The target is a type II toxin-antitoxin system mRNA interferase toxin of the RelE/StbE family, from the Patescibacteria group.

Target sequence: MRLYFTSHFRRVFKQRCRKNQKLKIKIDRQIDLFQNNISHQSLRVHKLKGERINESAFWIEGNLRIVFVKDKQDLILTDIITHDEY

Starting nanobody, numbered sequentially along the chain: QVQLQESGGGLVQPGGSLRLSCAASGSIALITRRGWYRQAPGKQREPVAISLGRFSPEYAEPVKGRFTISRDNAQNKVYLQMNSLKPEDTAVYYCWLFDLFDDEESWGQGTQVTVSS

Modelled complex:
Amino acid sequence: MRLYFTSHFRRVFKQRCRKNQKLKIKIDRQIDLFQNNISHQSLRVHKLKGERINESAFWIEGNLRIVFVKDKQDLILTDIITHDEY
Amino acid sequence: QVQLQESGGGLVQPGGSLRLSCAASGSIALITRRGWYRQAPGKQREPVAISLGRFSPEYAEPVKGRFTISRDNAQNKVYLQMNSLKPEDTAVYYCWLFDLFDDEESWGQGTQVTVSS
């Protein structure tokens, strides 16, 4: 199992965490939990709908989610979105 | 910027064991790749053991079954247990860290391991 970040994910991560160290720490912890157990209940993993049907998301905090795709043994983090963006 | 410091190198006889330690200073994300590279005289630096989180470390073929990498995230340390050492393991061993968020490498200064009669 390998973990990858897209360039888009890195840009959004930097933007959302620029003056928010607590969020950076929470994201780091949730990604660590995800790579160790992608089915962990506290992540609330689910598939997205509509145009993003091939993508899934897991919970960070509040309404914030990380979007990912699983391709064979690769986990690719693609975006950080709010629940309102589903 | 992460600073890495190796320790535990030295002179050991063939068949012996050593445990390398790498202490990291600064703020380290949990989402990092950590590991060990080595460079023998006149050769290029090569990967030895790479920790990919809690599961499925990757080892170079010559060290499989003899070397074990482990992490202590609470103390920001990575270890390399080296058993059944051979003269061909003689090299400078470097601690290595790759931060996936920043896409950046960090290296230690290296610690000499010498396996000789």
């Amino acid at each position: 199992m390998r973990l990858y970040f897209t360039s888009h994910f890195r840009r959004v991560f930097k933007q959302r965490c620029r003056k928010n160290q607590k969020l950076k720490i929470k994201i780091d912890r949730q990604i660590d939990l995800f790579q160790n157990n992608i089915s962990h209940q506290s992540l609330r993993v689910h598939k997205l709908k509509g145009e993003r049907i091939n993508e899934s998301a897991f919970w960070i905090e509040g309404n914030l989610r990380i979007v990912f795709v699983k391709d064979k043994q690769d986990l690719i983090l693609t975006d950080i979105i709010t629940h309102d963006e589903y | 910027q992460v600073q890495l410091q190796e320790s535990g190198g030295g002179l050991v006889q063939p068949g012996g064991s050593l445990r390398l330690s790498c202490a990291a200073s600064g703020s380290i994300a949990l989402i990092t790749r950590r590991g060990w590279y080595r460079q023998a005289p006149g050769k290029q630096r090569e990967p030895v053991a790479i920790s990919l989180g809690r599961f499925s470390p990757e080892y170079a073929e010559p060290v499989k079954g003899r070397f074990t990498i482990s992490r202590d995230n609470a103390q920001n340390k990575v270890y390399l247990q080296m058993n059944s050492l051979k003269p061909e393991d003689t090299a400078v061993y470097y601690c290595w860290l790759f931060d996936l968020f920043d896409d950046e490498e960090s290296w230690g200064q290296g610690t000499q391991v010498t396996v000789s009669s």

Every structure and outcome here is a computer prediction of the interface, and none is a laboratory measurement.

We begin with Leu30Trp in the binder's CDR1, and computed binding goes down sharply. Leu30 lies against Asp28, Arg29 and Asp32 on a target helix, with a backbone hydrogen bond to Asp28. With tryptophan there is no reliable pose, perhaps because the ring is too bulky for so close a fit.

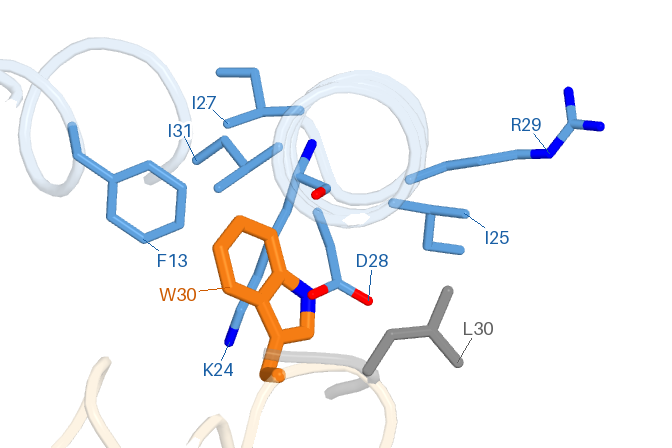
Leu30Trp, laid onto the earlier pose near target Asp28 and Arg29, with the old side chain gray, the new one orange and target residues blue. Here and below, any dashes link polar atoms that lie close in one sampled model; the description keeps to bonds found in a majority of the models.

Next comes Phe101Val in CDR3, and the modelled interface deteriorates badly. The phenylalanine rests among the target's Phe5, Phe13, Asp28 and Ile31, a largely hydrophobic patch between strand and helices. Valine probably cannot reach across it, and the complex no longer settles into a dependable pose.

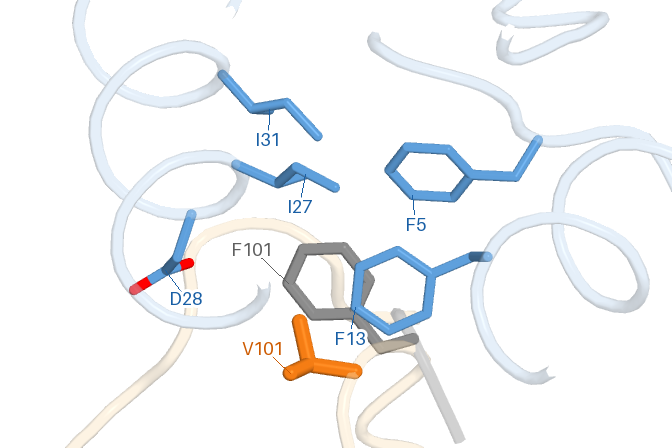
Phe101Val beside target Phe5, Phe13, Asp28 and Ile31.

With Phe55Thr in CDR2, computed binding goes up a long way. The ring only grazes the target's Asn36, whereas the threonine variant makes a backbone hydrogen bond to it, and binder Arg33 now leans on target Arg2. Shedding a bulky, little-used ring may let the loop sit better. This becomes our template, the design on which further swaps are made.

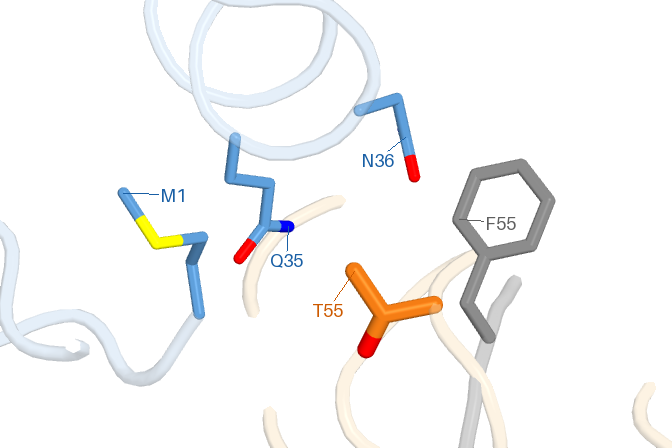
Phe55Thr near target Gln35 and Asn36.

The fourth round pairs Ile31Val with Phe101Tyr, and the modelled interface improves. In CDR1, the binder's Val31 gives up target Phe5 but packs against Asp28, Ile31 and Asp32, keeping the backbone bond to Asp28. Tyr101 loses touch with target Ile27, holds the rest of the patch and adds a hydrogen bond to Asp28. That bond is an attractive explanation, but we cannot divide the credit. Both swaps enter the template.

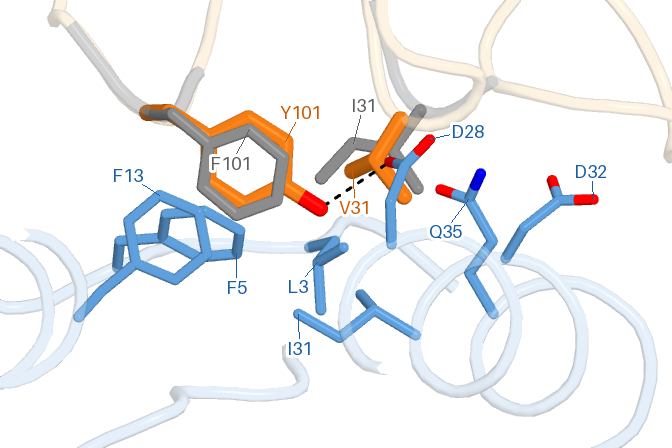
Phe101Tyr and Ile31Val among target Phe5, Phe13, Asp28 and Ile31.

Now Thr55Ser comes with Leu100Val, and computed binding goes down. Serine only brushes the target's Asn36, where threonine is snug. In CDR3, Leu100 covers Leu3 and Phe5 on the target's strand and makes a backbone hydrogen bond to Arg10; the shorter valine loses Leu3. Binder Tyr101 gains a backbone bond to Arg10, but Asp103 loses its salt bridge there. We keep the template.

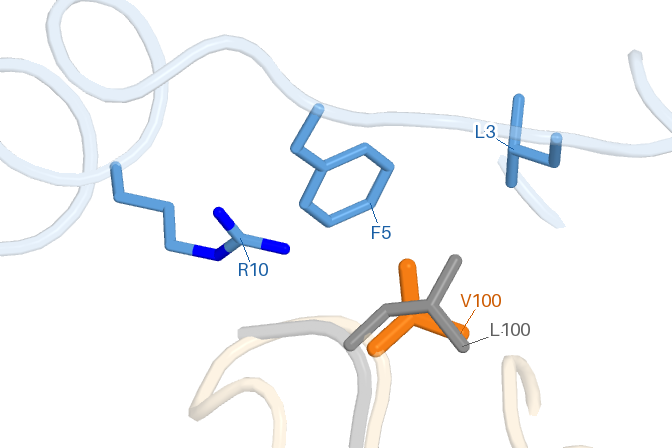
Leu100Val beside target Leu3, Phe5 and Arg10.

Leu100Val returns with Asp102Tyr, and again the modelled interface deteriorates. Tyrosine settles against the target's Phe13 and Lys14, where aspartate hardly reaches Lys14, and binder Arg33 no longer crowds the like-charged target Arg2. Yet the Leu3 contact and the Asp103 salt bridge vanish as before, which makes the shared valine the likely culprit.

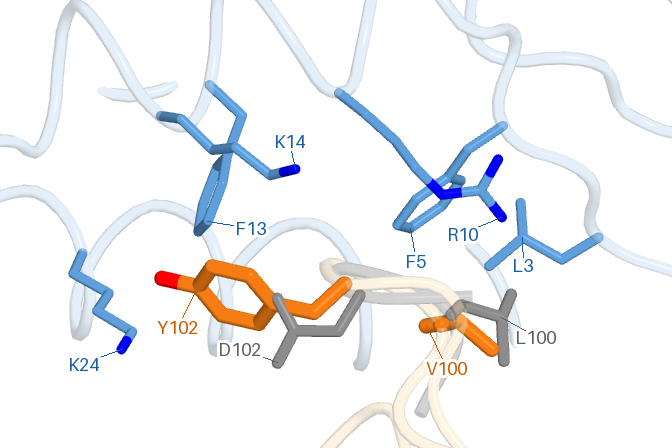
Leu100Val and Asp102Tyr near target Leu3, Arg10, Phe13 and Lys14.

Leu100Phe together with Asp103Gly leaves computed binding about level. Phenylalanine reproduces leucine's contacts, target Leu3 included, while glycine gives up the salt bridge to target Arg10. Either that bridge is dispensable or the ring makes up for it. Neither swap is adopted.

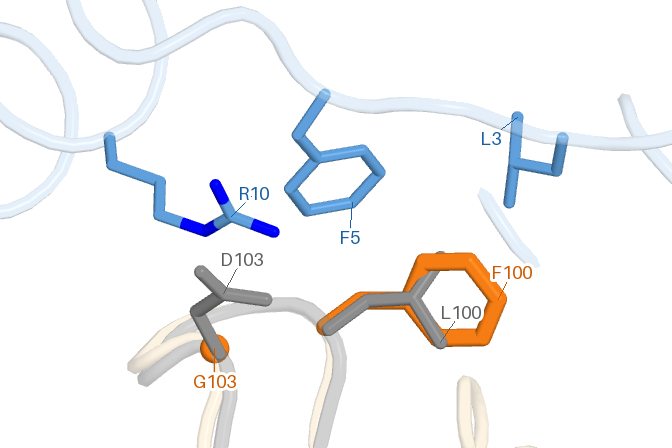
Leu100Phe and Asp103Gly beside target Leu3, Phe5 and Arg10.

Back in CDR2, Gly53Ser makes little difference to the modelled interface. Serine packs against the target's Gln35, which glycine only skims, and binder Leu52 meets target Arg2. However, binder Arg54 loses its packing and backbone bond with target Asn36. The gains and losses seem to cancel, and the template stays.

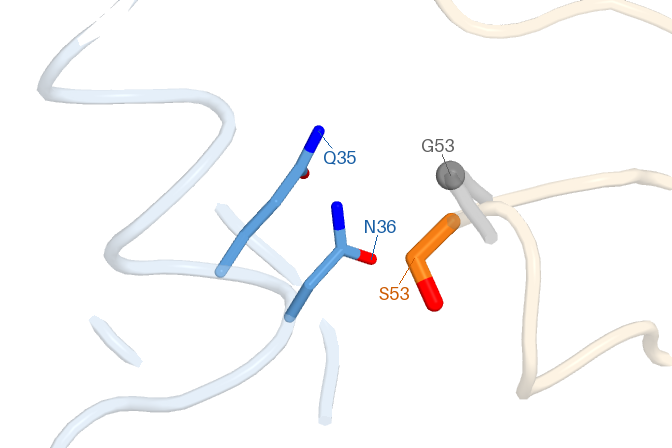
Gly53Ser near target Gln35 and Asn36.

For Thr55Val with Leu100Phe, computed binding holds steady. Phenylalanine again does leucine's job on target Leu3 and Phe5. Valine has threonine's shape without its hydroxyl and makes no lasting target contact, so the touch on Asn36 may matter less than being rid of the original ring. We carry neither forward.

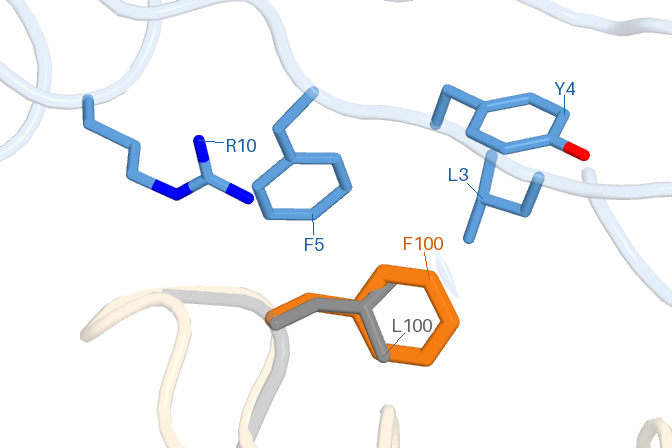
Leu100Phe against target Leu3, Phe5 and Arg10.

Round ten combines Leu100Trp and Asp103Trp, and the modelled interface deteriorates severely. The template's contacts from these positions to target Leu3, Phe5 and Arg10 give way to an uncertain pose. The large rings may overcrowd CDR3, though we cannot blame either alone.

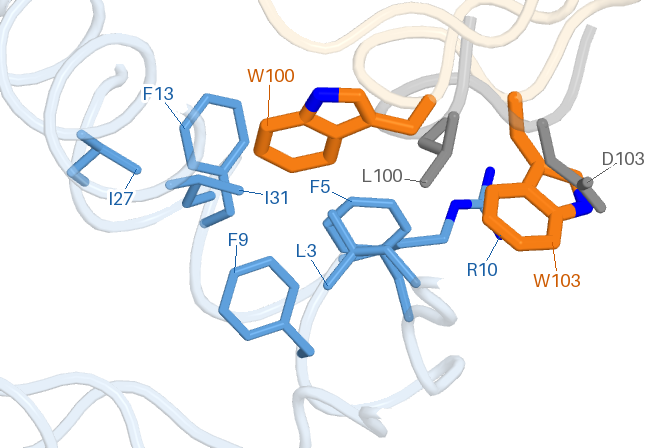
Leu100Trp and Asp103Trp near target Leu3, Phe5 and Arg10.

Then we have Leu52Ile with Asp103Glu, and computed binding scarcely moves. Binder position 52 stays at the fringe, brushing target Met1 and Arg2 instead of Arg2 and Gln35. Glutamate preserves the packing and salt bridge with target Arg10, so an acid of either length seems to fit. The template stands.

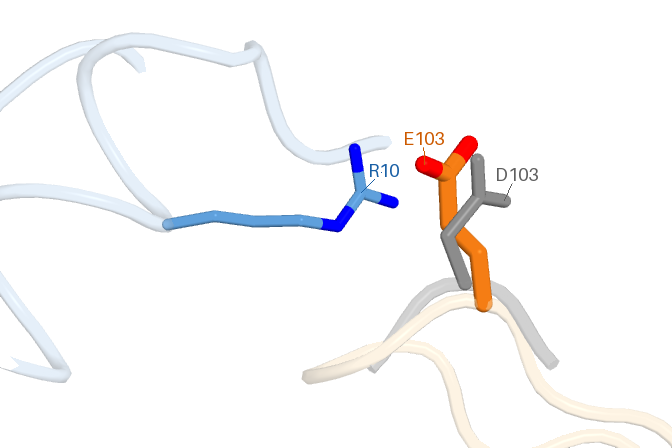
Asp103Glu beside target Arg10.

With Glu58Ser and Leu100Thr, computed binding goes down steeply. Serine abandons the salt bridge that CDR2's Glu58 makes with target Arg2. Threonine, short and branched like valine, keeps target Phe5 and Arg10 but misses Leu3. Both losses lie on the same target strand, and either or both could explain the drop.

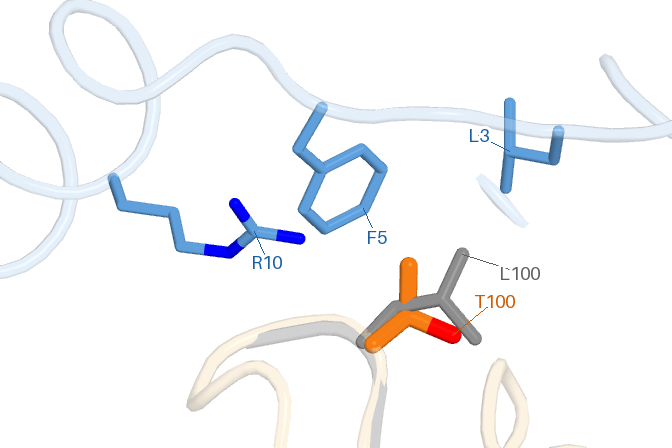
Leu100Thr beside target Leu3, Phe5 and Arg10.

Gly53Ser now joins Leu100His, and the modelled interface improves. Histidine keeps the packing on target Leu3 and Phe5 and the backbone bond to Arg10. Ser53 rests on target Gln35, and this time both it and binder Thr55 hydrogen-bond to Asn36. As before, binder Leu52 gains Arg2 while Arg54 lets go of Asn36. Serine alone was neutral, so the gain seems to need histidine, by itself or in partnership. The pair goes into the template.

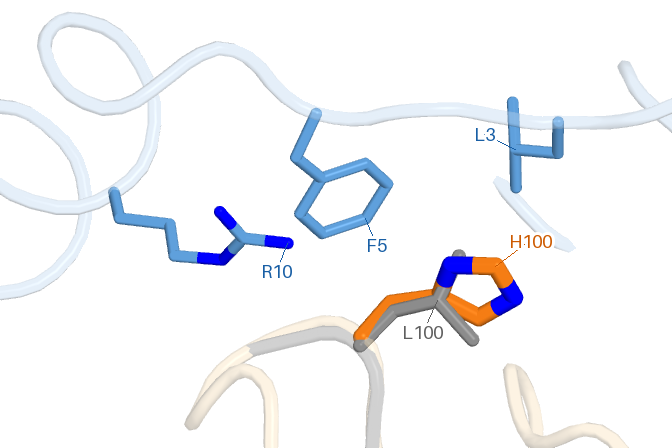
Leu100His against target Leu3, Phe5 and Arg10.

Ala29Pro in CDR1 leaves computed binding much as it was. Either residue only grazes the target's Asp28. Binder His100 picks up a hydrogen bond to the backbone of target Leu3, without evident benefit, and we retain alanine.

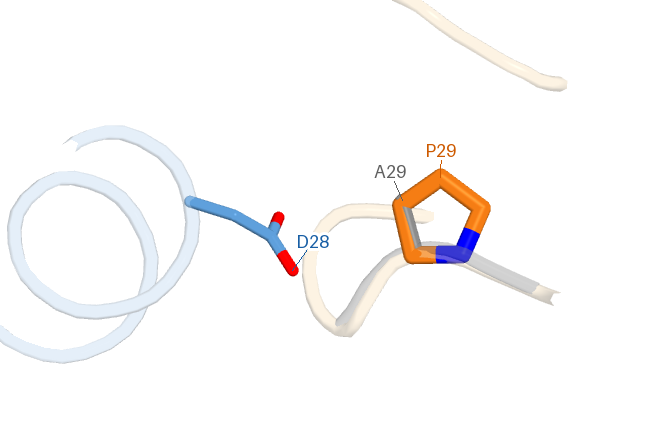
Ala29Pro near target Asp28.

With Tyr101Trp, the modelled interface deteriorates markedly. Tryptophan reaches further, adding the target's Phe9 and Ile27, and binder Leu52 gains a backbone bond to Gln35, but the hydrogen bond from position 101 to Asp28 disappears. Since phenylalanine worked without that bond, the larger ring may also strain the fit. Touching more of the target does not guarantee a better design.

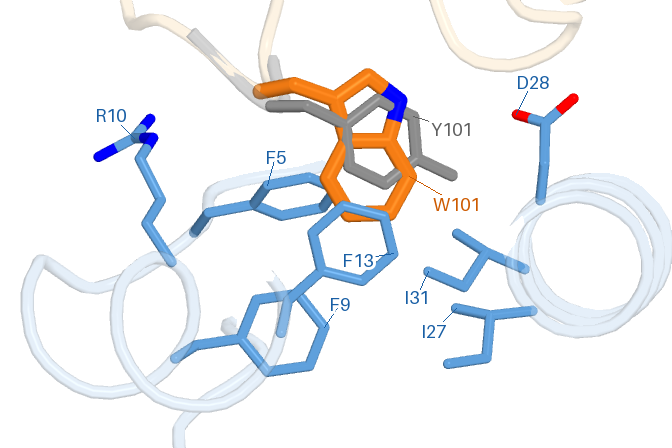
Tyr101Trp among target Phe5, Phe9, Phe13, Ile27 and Asp28.

Asp102Glu has no clear effect on computed binding. Aspartate barely reaches the target's Arg10 and Lys14, while the longer glutamate forms a salt bridge with Lys14. Such bridges often earn little when water competes for the charges, which may apply here. The swap is left out.

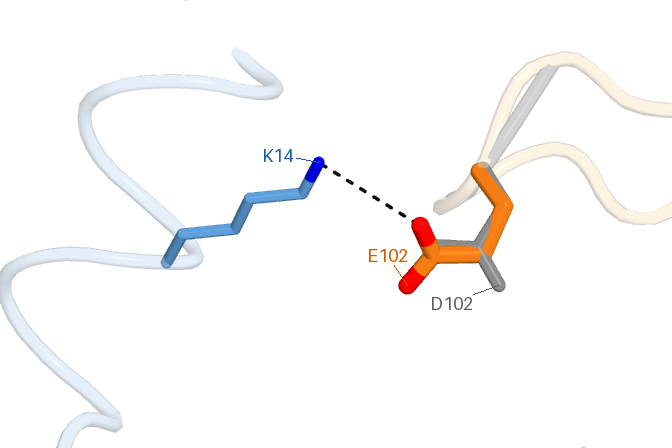
Asp102Glu beside target Lys14.

When Leu30Tyr is paired with Tyr101Phe, computed binding goes down heavily. No trustworthy pose remains to preserve either position's contacts around target Asp28. Phe101 was accommodated in earlier templates, so suspicion falls on the ring at binder position 30, echoing the tryptophan in our first round.

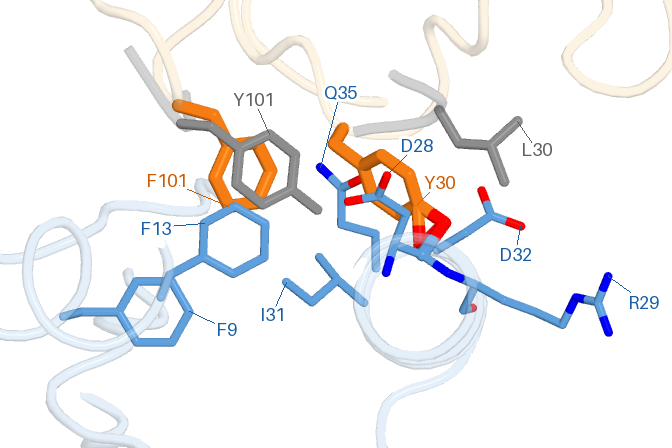
Tyr101Phe and Leu30Tyr near target Phe13, Asp28, Arg29 and Asp32.

Phe98Leu and Asp103Ile come next, both in CDR3, and the modelled interface deteriorates drastically, leaving the pose unresolved. In the template, Phe98 just brushes target Arg10 and Asp103 forms a salt bridge with it. Glycine at 103 was tolerated in an earlier pair, so the contacts alone do not explain this. Phe98 may support the loop, or isoleucine may sit poorly beside the arginine.

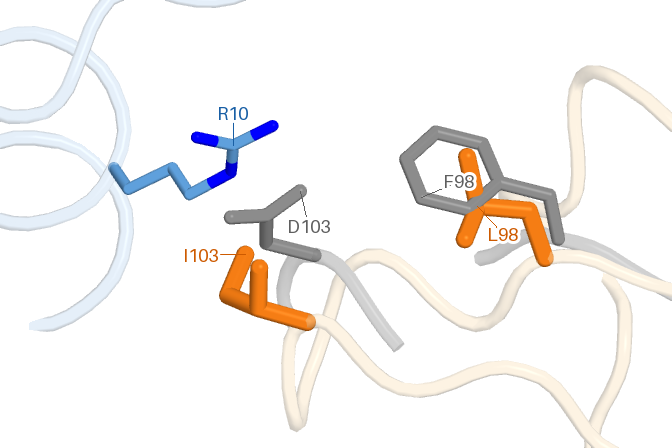
Asp103Ile and Phe98Leu, laid onto the earlier pose near target Arg10.

Putting Ala29Pro and Asp102Glu together leaves computed binding essentially unchanged. Proline still skims target Asp28, and glutamate again bridges to target Lys14. Swaps that were neutral separately stay neutral together, and the template is retained.

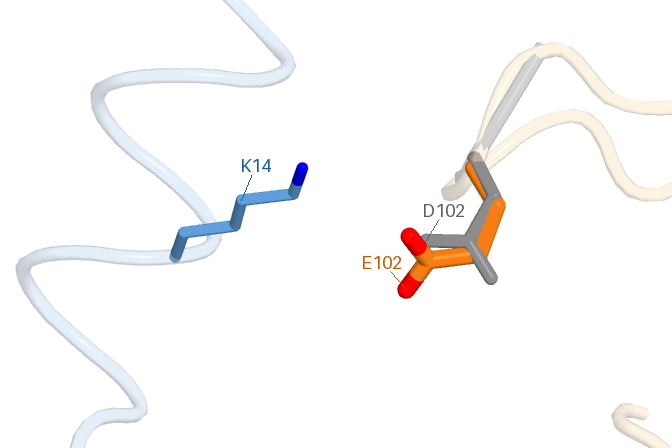
Asp102Glu next to target Lys14.

The best design overall is therefore the template from round thirteen, carrying Ile31Val, Gly53Ser, Phe55Thr, Leu100His and Phe101Tyr. Its predicted binding is far better than that of the start, and its interface is modelled with confidence.

Final sequence: QVQLQESGGGLVQPGGSLRLSCAASGSIALVTRRGWYRQAPGKQREPVAISLSRTSPEYAEPVKGRFTISRDNAQNKVYLQMNSLKPEDTAVYYCWLFDHYDDEESWGQGTQVTVSS

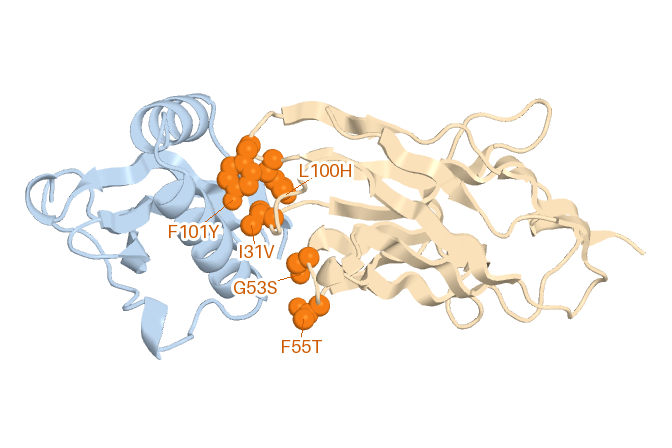
The final complex, with the target pale blue, the binder pale orange and the side chains that differ from the start as orange spheres.

So what does this target want? The predictions favor a medium-sized aromatic ring at binder position 101, set among target Phe5, Phe13 and Ile31, with tyrosine also able to bond to Asp28. At binder position 100 they favor a side chain that reaches both Leu3 and Phe5: leucine, phenylalanine or, as in the best design, histidine. Against the target helix they favor leucine at binder position 30 and a compact hydrophobic residue at 31, each with a backbone bond to Asp28.

Around that core, the predictions favor small polar residues at binder positions 53 and 55, facing target Gln35 and Asn36. The best design also keeps Glu58 opposite target Arg2, Asp103 opposite Arg10 and Arg54 opposite Asp32, though no round isolates the worth of these salt bridges, and an extra one to Lys14 brings no clear gain.

The choices to avoid, on these predictions, are aromatic rings at binder position 30, the original phenylalanine at 55, and valine or tryptophan at 101. Short branched residues or tryptophan at 100, bulky hydrophobic residues at 103, and the loss of Glu58 or Phe98 also look unfavorable, though those appear only in paired swaps.